# Side-chain replacements in a minibinder against a four helix bundle protein

The target is a four helix bundle protein from Bacillota.

Target sequence: MTQKEFQAVFRKQVRQCEGLLIQKAKEYTGDNPDRLSAFKAAAAIQDSTPQRALAGMMAKHIISIYDMCFTDRKTFELAVWEEKITDSLNYLFLLKAVIKEELEHQSD

Starting binder sequence: GFSLLELKLILKQNVKYMNKLFDEFEKSLKKFLKKNKIDAKKQLKDARKDFDDQIDEVKGSKFAYNPIKLPLLLQSVLWETIMNWVEDVLYK

Modelled complex:
């Protein structure tokens, strides 16, 4: 795979992530202006943190990717790989947003 | 490392712990619903059924006797159930 081909793979992945994050915002938050509100609500109910909620949501997808790497490479279609990768990346983007918000508030 | 008997005990203990955590979720949620005068008893019953069904799937999976992956998958079951309830009740 050339450097140019890899850049195309990366750009396509970013577009897939963005599209799914927009769809998930409508599903999880409805009309709430805080994109993180559902994670905060879940965490509050559990007397926990949004970081721990996101870690829980992400865990099964990371485990699936790990196992797929140790399975015969022809077992899974590209679409299955893309689903697991996209979900995992988006949970990491959301985790970054949670951490950024918390660290900015702590500096105040 | 672990014998099959030890792995079965680890599975039982992890499932018991997850049921305890879900019971605490239900208790906290009932207090929240009462305080805010929200009627969502059906959605809570549905969440318990979904949680129980997903726990049964993990117990029948290849991960049931993996002491590293089992607790992580069970955490995903718990948080997905909670997040689905939040979506259905607070944002739908």
């Amino acid at each position: 795979m050339t450097q140019k081909e890899f850049q195309a793979v990366f750009r396509k992945q970013v577009r897939q992530c963005e599209g799914l994050l927009i769809q998930k915002a409508k599903e999880y938050t409805g009309d709430n202006p805080d994109r993180l509100s559902a994670f905060k609500a879940a965490a509050a109910i559990q007397d926990s943190t949004p970081q721990r909620a996101l870690a829980g949501m992400m865990a099964k997808h990371i485990i699936s990717i790990y196992d797929m790497c140790f399975t015969d490479r022809k077992t899974f279609e590209l679409a299955v790989w893309e689903e697991k990768i996209t979900d995992s990346l988006n949970y990491l983007f959301l985790l970054k947003a949670v951490i950024k918000e918390e660290l900015e508030h702590q500096s105040d | 490392g672990f014998s099959l008997l030890e792995l079965k005990l680890i599975l039982k203990q992890n499932v018991k712990y997850m049921n305890k955590l879900f019971d605490e979720f239900e208790k906290s949620l009932k207090k929240f619903l009462k305080k805010n005068k929200i009627d969502a008893k059906k959605q809570l019953k549905d969440a318990r059924k979904d949680f129980d069904d997903q726990i049964d799937e993990v117990k029948g999976s290849k991960f049931a006797y993996n002491p590293i992956k089992l607790p992580l998958l069970l955490q995903s079951v718990l948080w997905e159930t909670i997040m689905n309830w939040v979506e259905d009740v607070l944002y739908k």

All structures and binding outcomes here are computed predictions, with no experiment behind them.

## Helix 3 and its neighbors

Once L to D at position 29 and E to Y at position 87 enter the starting binder, which serves as the template, the predicted interaction with the target weakens. In the template, L29 grazes target I45, and E87 lies against target E27 and Y28. The variant cannot be placed reliably on the target, so contacts do not show which replacement is responsible.

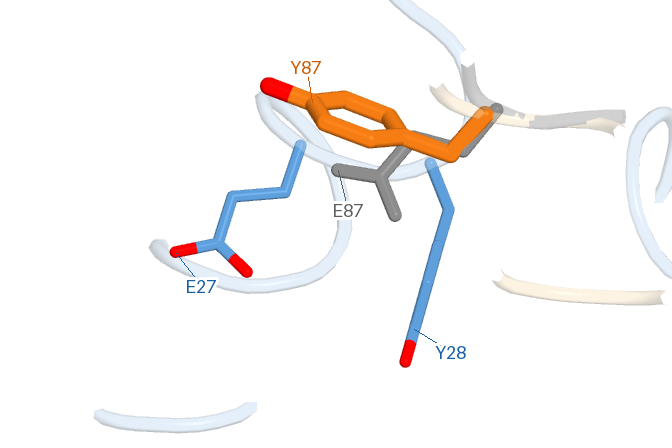
E to Y at position 87, with the old side chain gray, the new one orange, and target E27 and Y28 blue. Dashes in these pictures mark polar contacts in a single prediction; the description keeps to bonds found in a majority of the models.

The variant with S to W at position 76 and I to V at position 82 has an estimated affinity close to the template's. Binder S76 hydrogen-bonds to the backbone of target G56 and K60; W76 bonds to that of M57 instead and rests on M57 and K60. Binder V82 still meets target A42 and Q46, but binder E80 loses its salt bridge to K60. The new packing may offset the lost polar contacts.

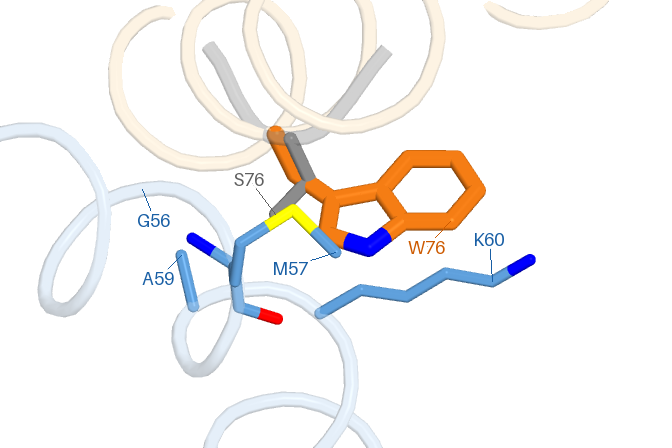
S to W at position 76, beside target G56, M57, A59 and K60.

For the variant with W to Y at position 85 and E to K at position 87, modelled binding is on par with the template's. Binder K87 turns a like-charge encounter with target E27 into a salt bridge, while Y85 gives up a faint contact with target I45. Either the effects cancel or both are small.

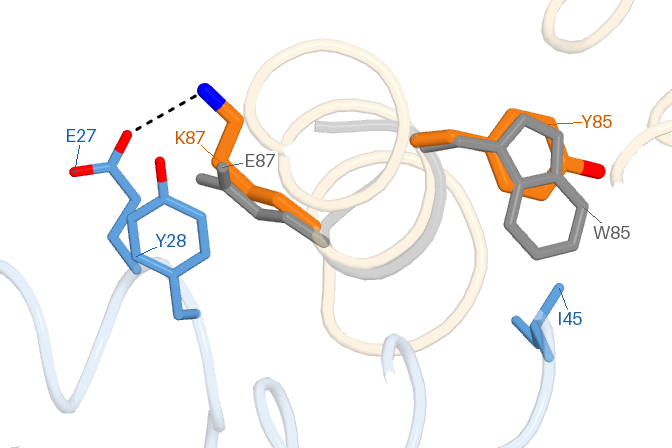
E to K at position 87 and W to Y at position 85, with target E27, Y28 and I45.

With K to L at position 69 and M to I at position 83 in place, the computed interaction holds about steady. Binder L69 loses the lysine's salt bridge to target D67 and its contact with Y66, though binder K62 now reaches D67. Binder I83 keeps target F39 and M57 but exchanges Y28 and A38 for A42. The bridge appears dispensable in this setting.

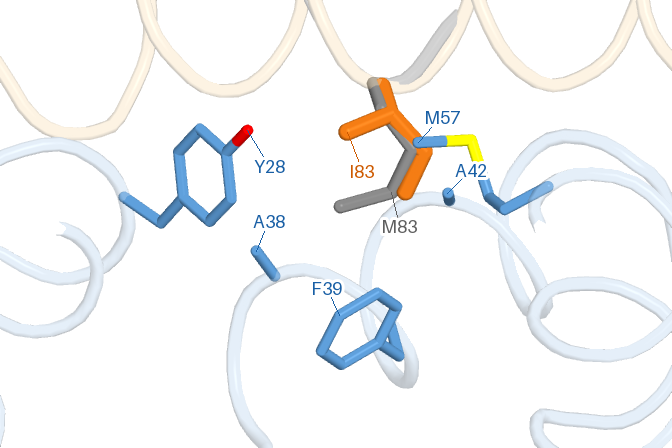
M to I at position 83, among target Y28, A38, F39, A42 and M57.

## Helix 1, the loop and the contacts around target I63

F to Y at position 25 and L to I at position 72 give a variant whose estimated affinity is lower than the template's. Binder F25 normally lies on target I45 and Q46, and binder L72 on target I63. Both replacements are conservative, adding a hydroxyl or moving a branch, yet no dependable model of the complex emerges to explain the loss.

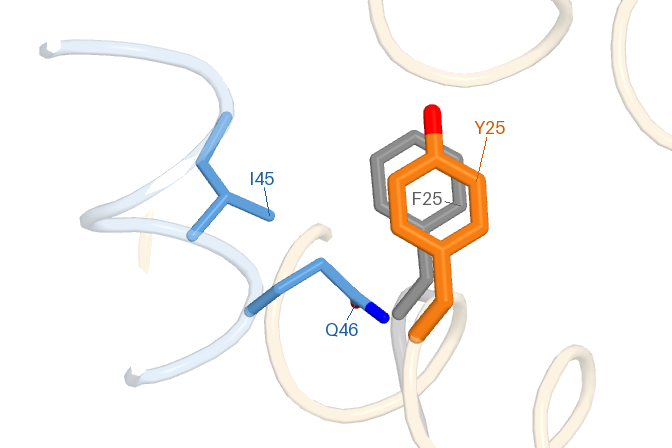
F to Y at position 25, next to target I45 and Q46.

The next variant carries F to H at position 63 and L to P at position 78, and its predicted binding is far weaker than the template's. In the template, loop residue F63 covers target I63 and D67, whereas L78 only brushes target Q46. The variant's position on the target is uncertain. Proline cannot donate a backbone hydrogen bond and plausibly disrupts helix 3, although the more polar histidine may contribute.

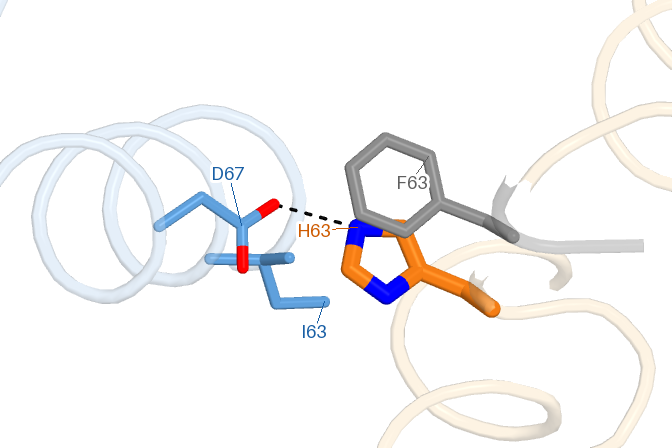
F to H at position 63, facing target I63 and D67.

## The surface from target Y28 to K60

Once L to Q at position 21 and E to V at position 87 are introduced, the predicted interaction strengthens, and this variant becomes the template. Binder residue 21 only skims target Q46 in either form. Binder V87 retains the contact with target Y28 without placing a negative charge beside E27. Compact, uncharged packing is a likely benefit, though the two replacements are not tested apart.

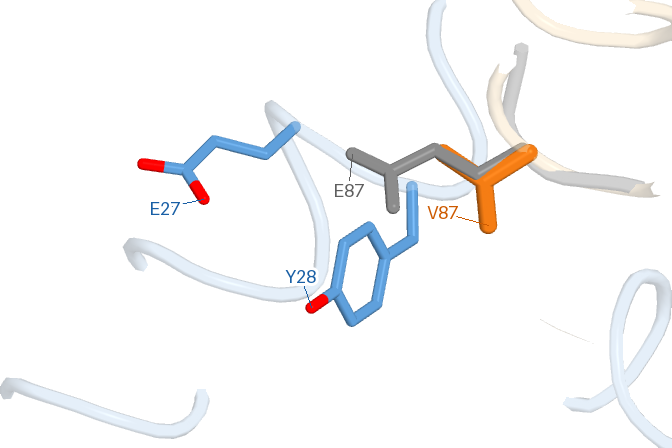
E to V at position 87, near target E27 and Y28.

With F to Y at position 63 and M to F at position 83, estimated affinity is higher than the template's, and both replacements are carried forward. Binder Y63 preserves the packing on target I63 and D67 and adds a hydrogen bond to D67. Binder F83 keeps target A38, F39 and M57 and reaches Y28 in place of A42. The added bond may help, as may setting a ring among aromatic neighbors.

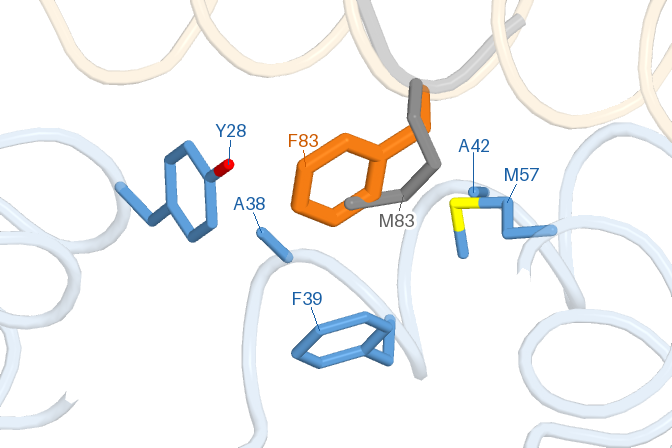
M to F at position 83, with target Y28, A38, F39, A42 and M57.

When the variant carries Q to E at position 75 and E to V at position 80, its computed binding roughly matches that of the template, which is retained. Binder residue 75 stays at the fringe of target G56. Binder V80 keeps target M57 but loses the packing and salt bridge with K60, suggesting that this charge pair is not essential.

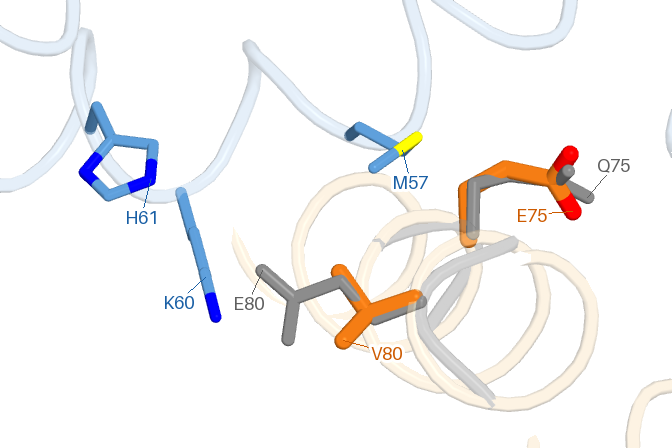
E to V at position 80 and Q to E at position 75, with target M57, K60 and H61.

After K to L at position 69 and F to M at position 83, the modelled interaction weakens. Binder L69 cannot form a salt bridge with target D67, although binder K62 takes over that role. Binder M83 touches everything the phenylalanine does, plus target A42. Since L69 is tolerated in an earlier variant, loss of the ring is the likelier cause.

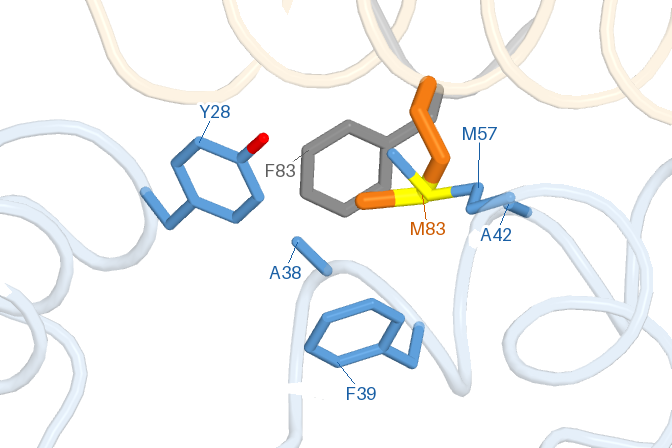
F to M at position 83, amid target Y28, A38, F39, A42 and M57.

The variant with L to A at position 29 and E to D at position 80 has a higher estimated affinity than the template and takes its place. The shorter binder D80 keeps the salt bridge to target K60 but no longer packs against it or M57. Binder A29 remains marginal to target I45, yet nearby Q21 and S28 gain hydrogen bonds to target Q46 and I45, respectively. Helix 1 may be seated better, outweighing contacts lost at target S37 and A38.

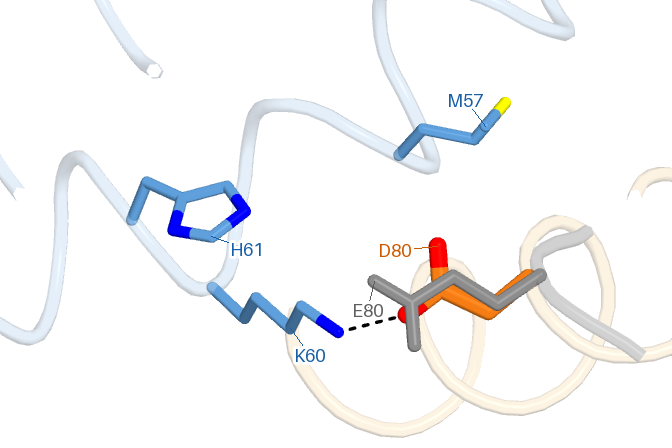
E to D at position 80, alongside target M57, K60 and H61.

## The periphery and the aromatic contacts

Here the variant combines Q to E at position 13 with E to D at position 24, and its predicted binding is level with the template's. Neither position makes lasting contact with the target before or after, which fits the outcome. The template is unchanged.

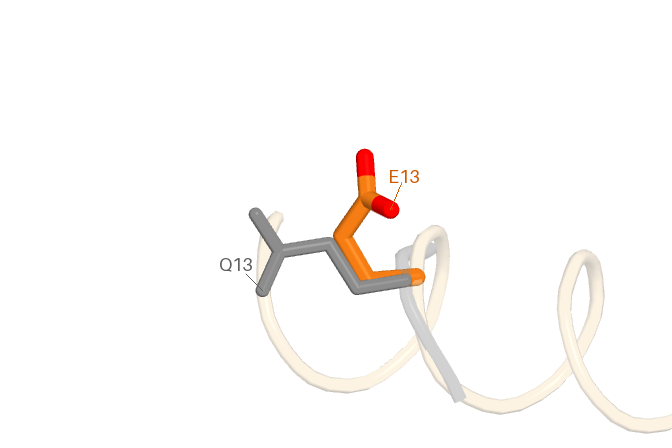
Q to E at position 13, with no target residue near enough to draw.

Once F to I at position 83 and Y to L at position 91 are made, the computed interaction weakens. Binder Y91 spreads over target Y28, T29, S37 and A38 and hydrogen-bonds to S37, whereas leucine reaches only A38. Binder I83 also lets go of target Y28. Both replacements remove a ring from beside that tyrosine, so either could account for the decline.

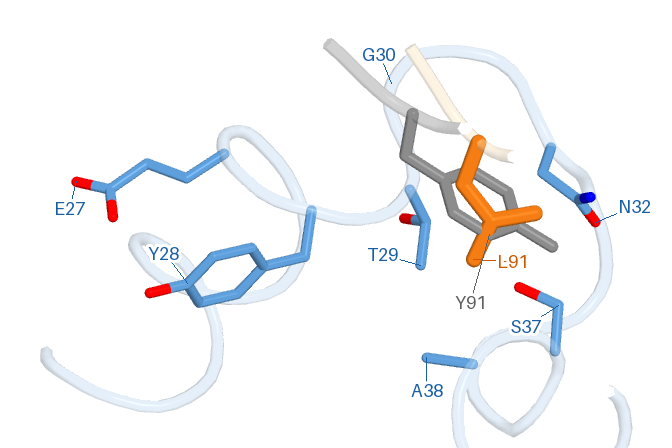
Y to L at position 91, with target residues including Y28, T29, S37 and A38.

For Y to F at position 63 with V to W at position 87, estimated affinity falls below the template's. Binder F63 keeps its packing but lacks the hydroxyl that bonds to target D67. Binder W87 still meets target Y28 and adds packing on E27 and a hydrogen bond to its backbone. These additions may fail to repay the lost bond, or the large ring may itself fit poorly.

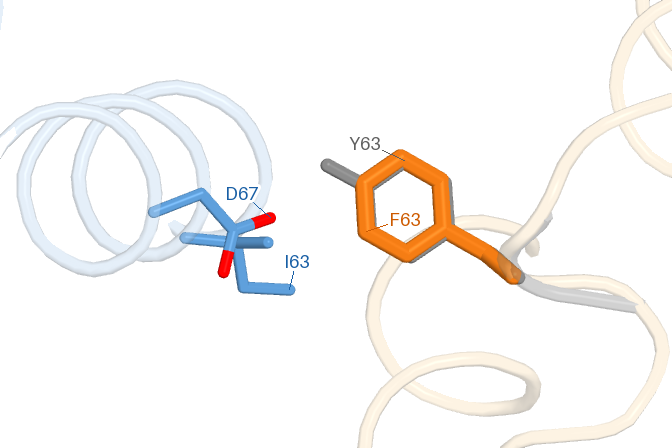
Y to F at position 63, against target I63 and D67.

In the variant with K to E at position 69 and F to L at position 83, predicted binding is weaker than in the template. Binder E69 confronts target D67 with a like charge and loses Y66, while binder Y63 no longer packs against D67. Binder L83 keeps the phenylalanine's partners. Repulsion and the missing ring are both plausible causes.

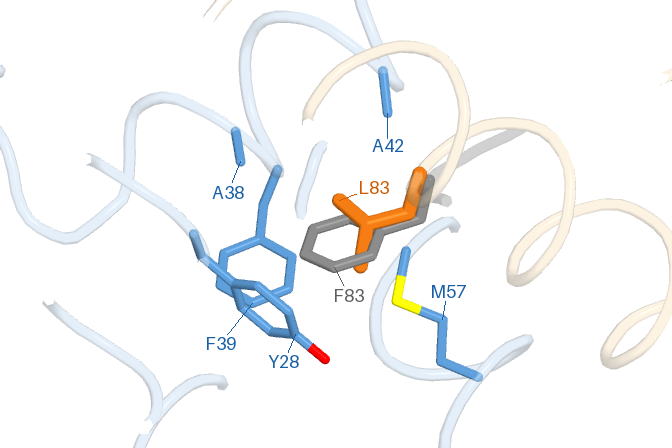
F to L at position 83, among target Y28, A38, F39, A42 and M57.

## The stretch from target A42 to M57

On introducing W to Y at position 85 and V to N at position 87, the modelled interaction weakens. Binder W85 rests on target I45 in this template, and tyrosine does not hold that contact. Binder N87 still meets target Y28, but with a polar amide, and the backbone of binder Q21 loses its bond to target Q46. Poorer nonpolar packing at either replaced position may be responsible.

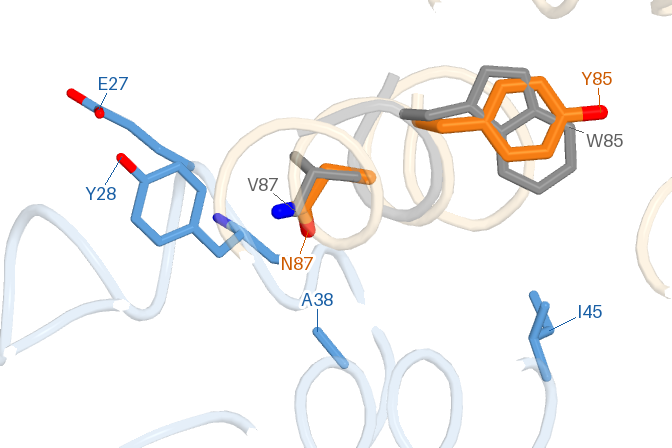
V to N at position 87 and W to Y at position 85, with target E27, Y28, A38 and I45.

The variant with W to I at position 79 and F to E at position 83 has an estimated affinity far below the template's. Binder W79 ordinarily spans target A42, A43, Q46, S48, R52, A53 and G56, and binder F83 occupies the adjoining nonpolar patch. No reliable bound structure is obtained, but shrinking one side chain and charging the other probably undermines the center of the interface.

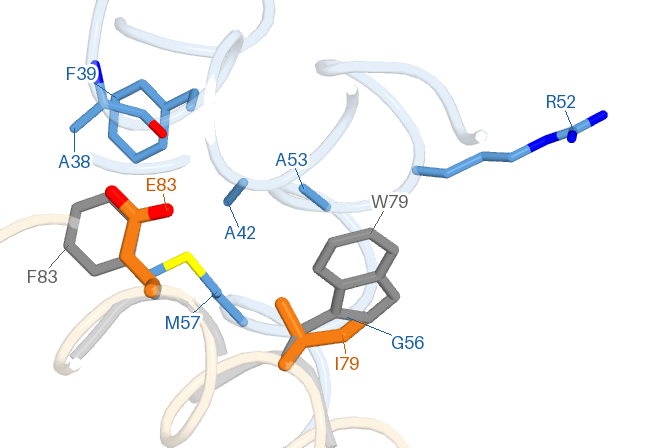
W to I at position 79 and F to E at position 83, with target residues including F39, A42, A53 and M57.

With F to W at position 25 and D to P at position 80, the variant's computed binding is weaker than the template's. Binder W25 stays on target I45, but binder S28 loses its hydrogen bond there and W85 its packing. Binder P80 touches target M57 and has no salt bridge to K60. As that bridge is expendable in earlier variants, crowding around I45 or proline strain in helix 3 seems more likely.

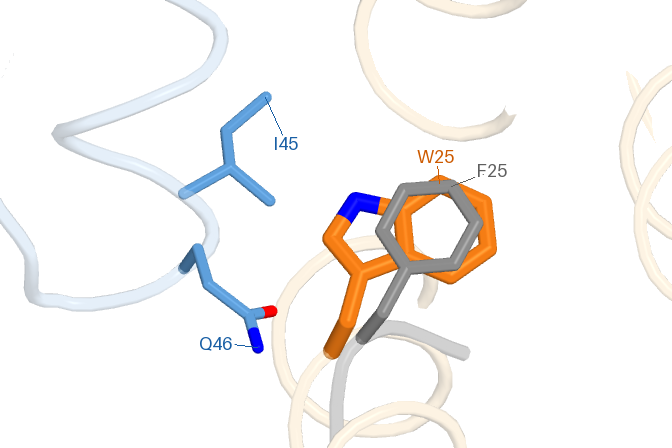
F to W at position 25, beside target I45 and Q46.

Once W to V at position 79 and I to L at position 82 are introduced, the predicted interaction weakens greatly. Binder V79 reaches only target A53 and M57, a fraction of the tryptophan's footprint. Binder L82 keeps target Q46 but loses A42, and binder Q21 and W85 lose their holds on Q46 and I45. The missing indole ring is the probable main cause, though it is never removed alone.

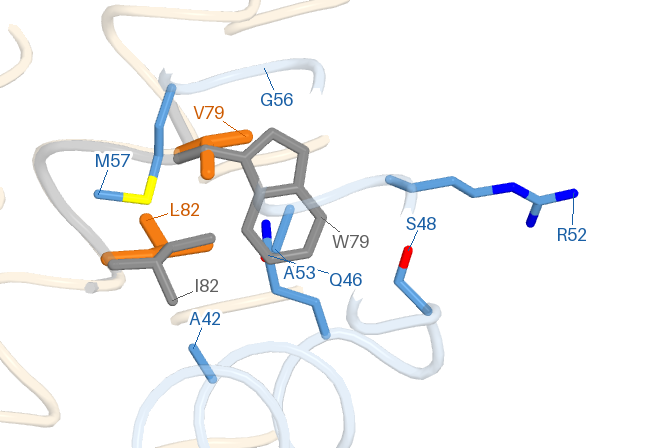
W to V at position 79 and I to L at position 82, with target residues including A42, Q46, A53 and M57.

## The interface as a whole

The best design is the template that carries Q21, A29, Y63, D80, F83 and V87. Its predicted binding is far better than the starting binder's, and its interface is modelled with confidence.

Final binder sequence: GFSLLELKLILKQNVKYMNKQFDEFEKSAKKFLKKNKIDAKKQLKDARKDFDDQIDEVKGSKYAYNPIKLPLLLQSVLWDTIFNWVVDVLYK

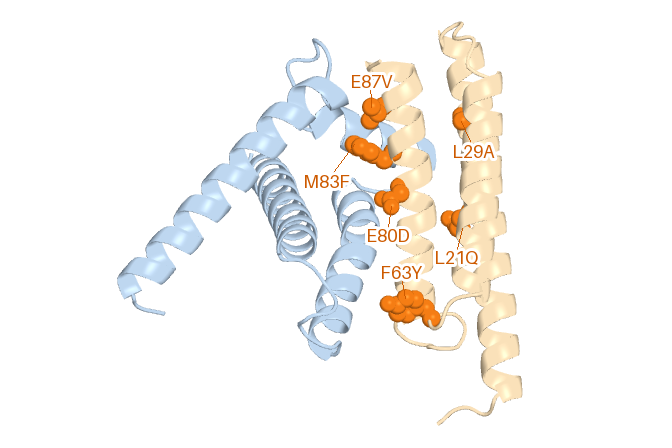
The whole final complex, with the target pale blue, the binder pale orange, and side chains that differ from the start as orange spheres.

The predictions favor a binder that lays an unbroken helix 3 along the target, with aromatic side chains at its main contacts. Tryptophan at 79 covers a broad surface where small target residues, A42, A43, A53 and G56, appear to leave room for it. Phenylalanine at 83 meets target Y28, A38, F39 and M57, and tyrosine at 91 combines packing with a hydrogen bond to target S37. Compact nonpolar residues accompany them, with isoleucine at 82 and valine at 87. Because replacements come in pairs, each individual preference is an inference.

Around target D67, the favored partners are tyrosine at 63, which offers a hydrogen bond, and lysine at 69, which offers an opposite charge. Aspartate at 80 suits target K60, although neither salt bridge appears indispensable. On helix 1, the favored arrangement has Q21, F25 and S28 against target I45 and Q46, with a small alanine at 29.

The predictions disfavor proline within helix 3, a small aliphatic residue at 79, and loss of the rings at 83 and 91. They also argue against an acidic side chain in the nonpolar patch at 83 or directly beside target E27 or D67.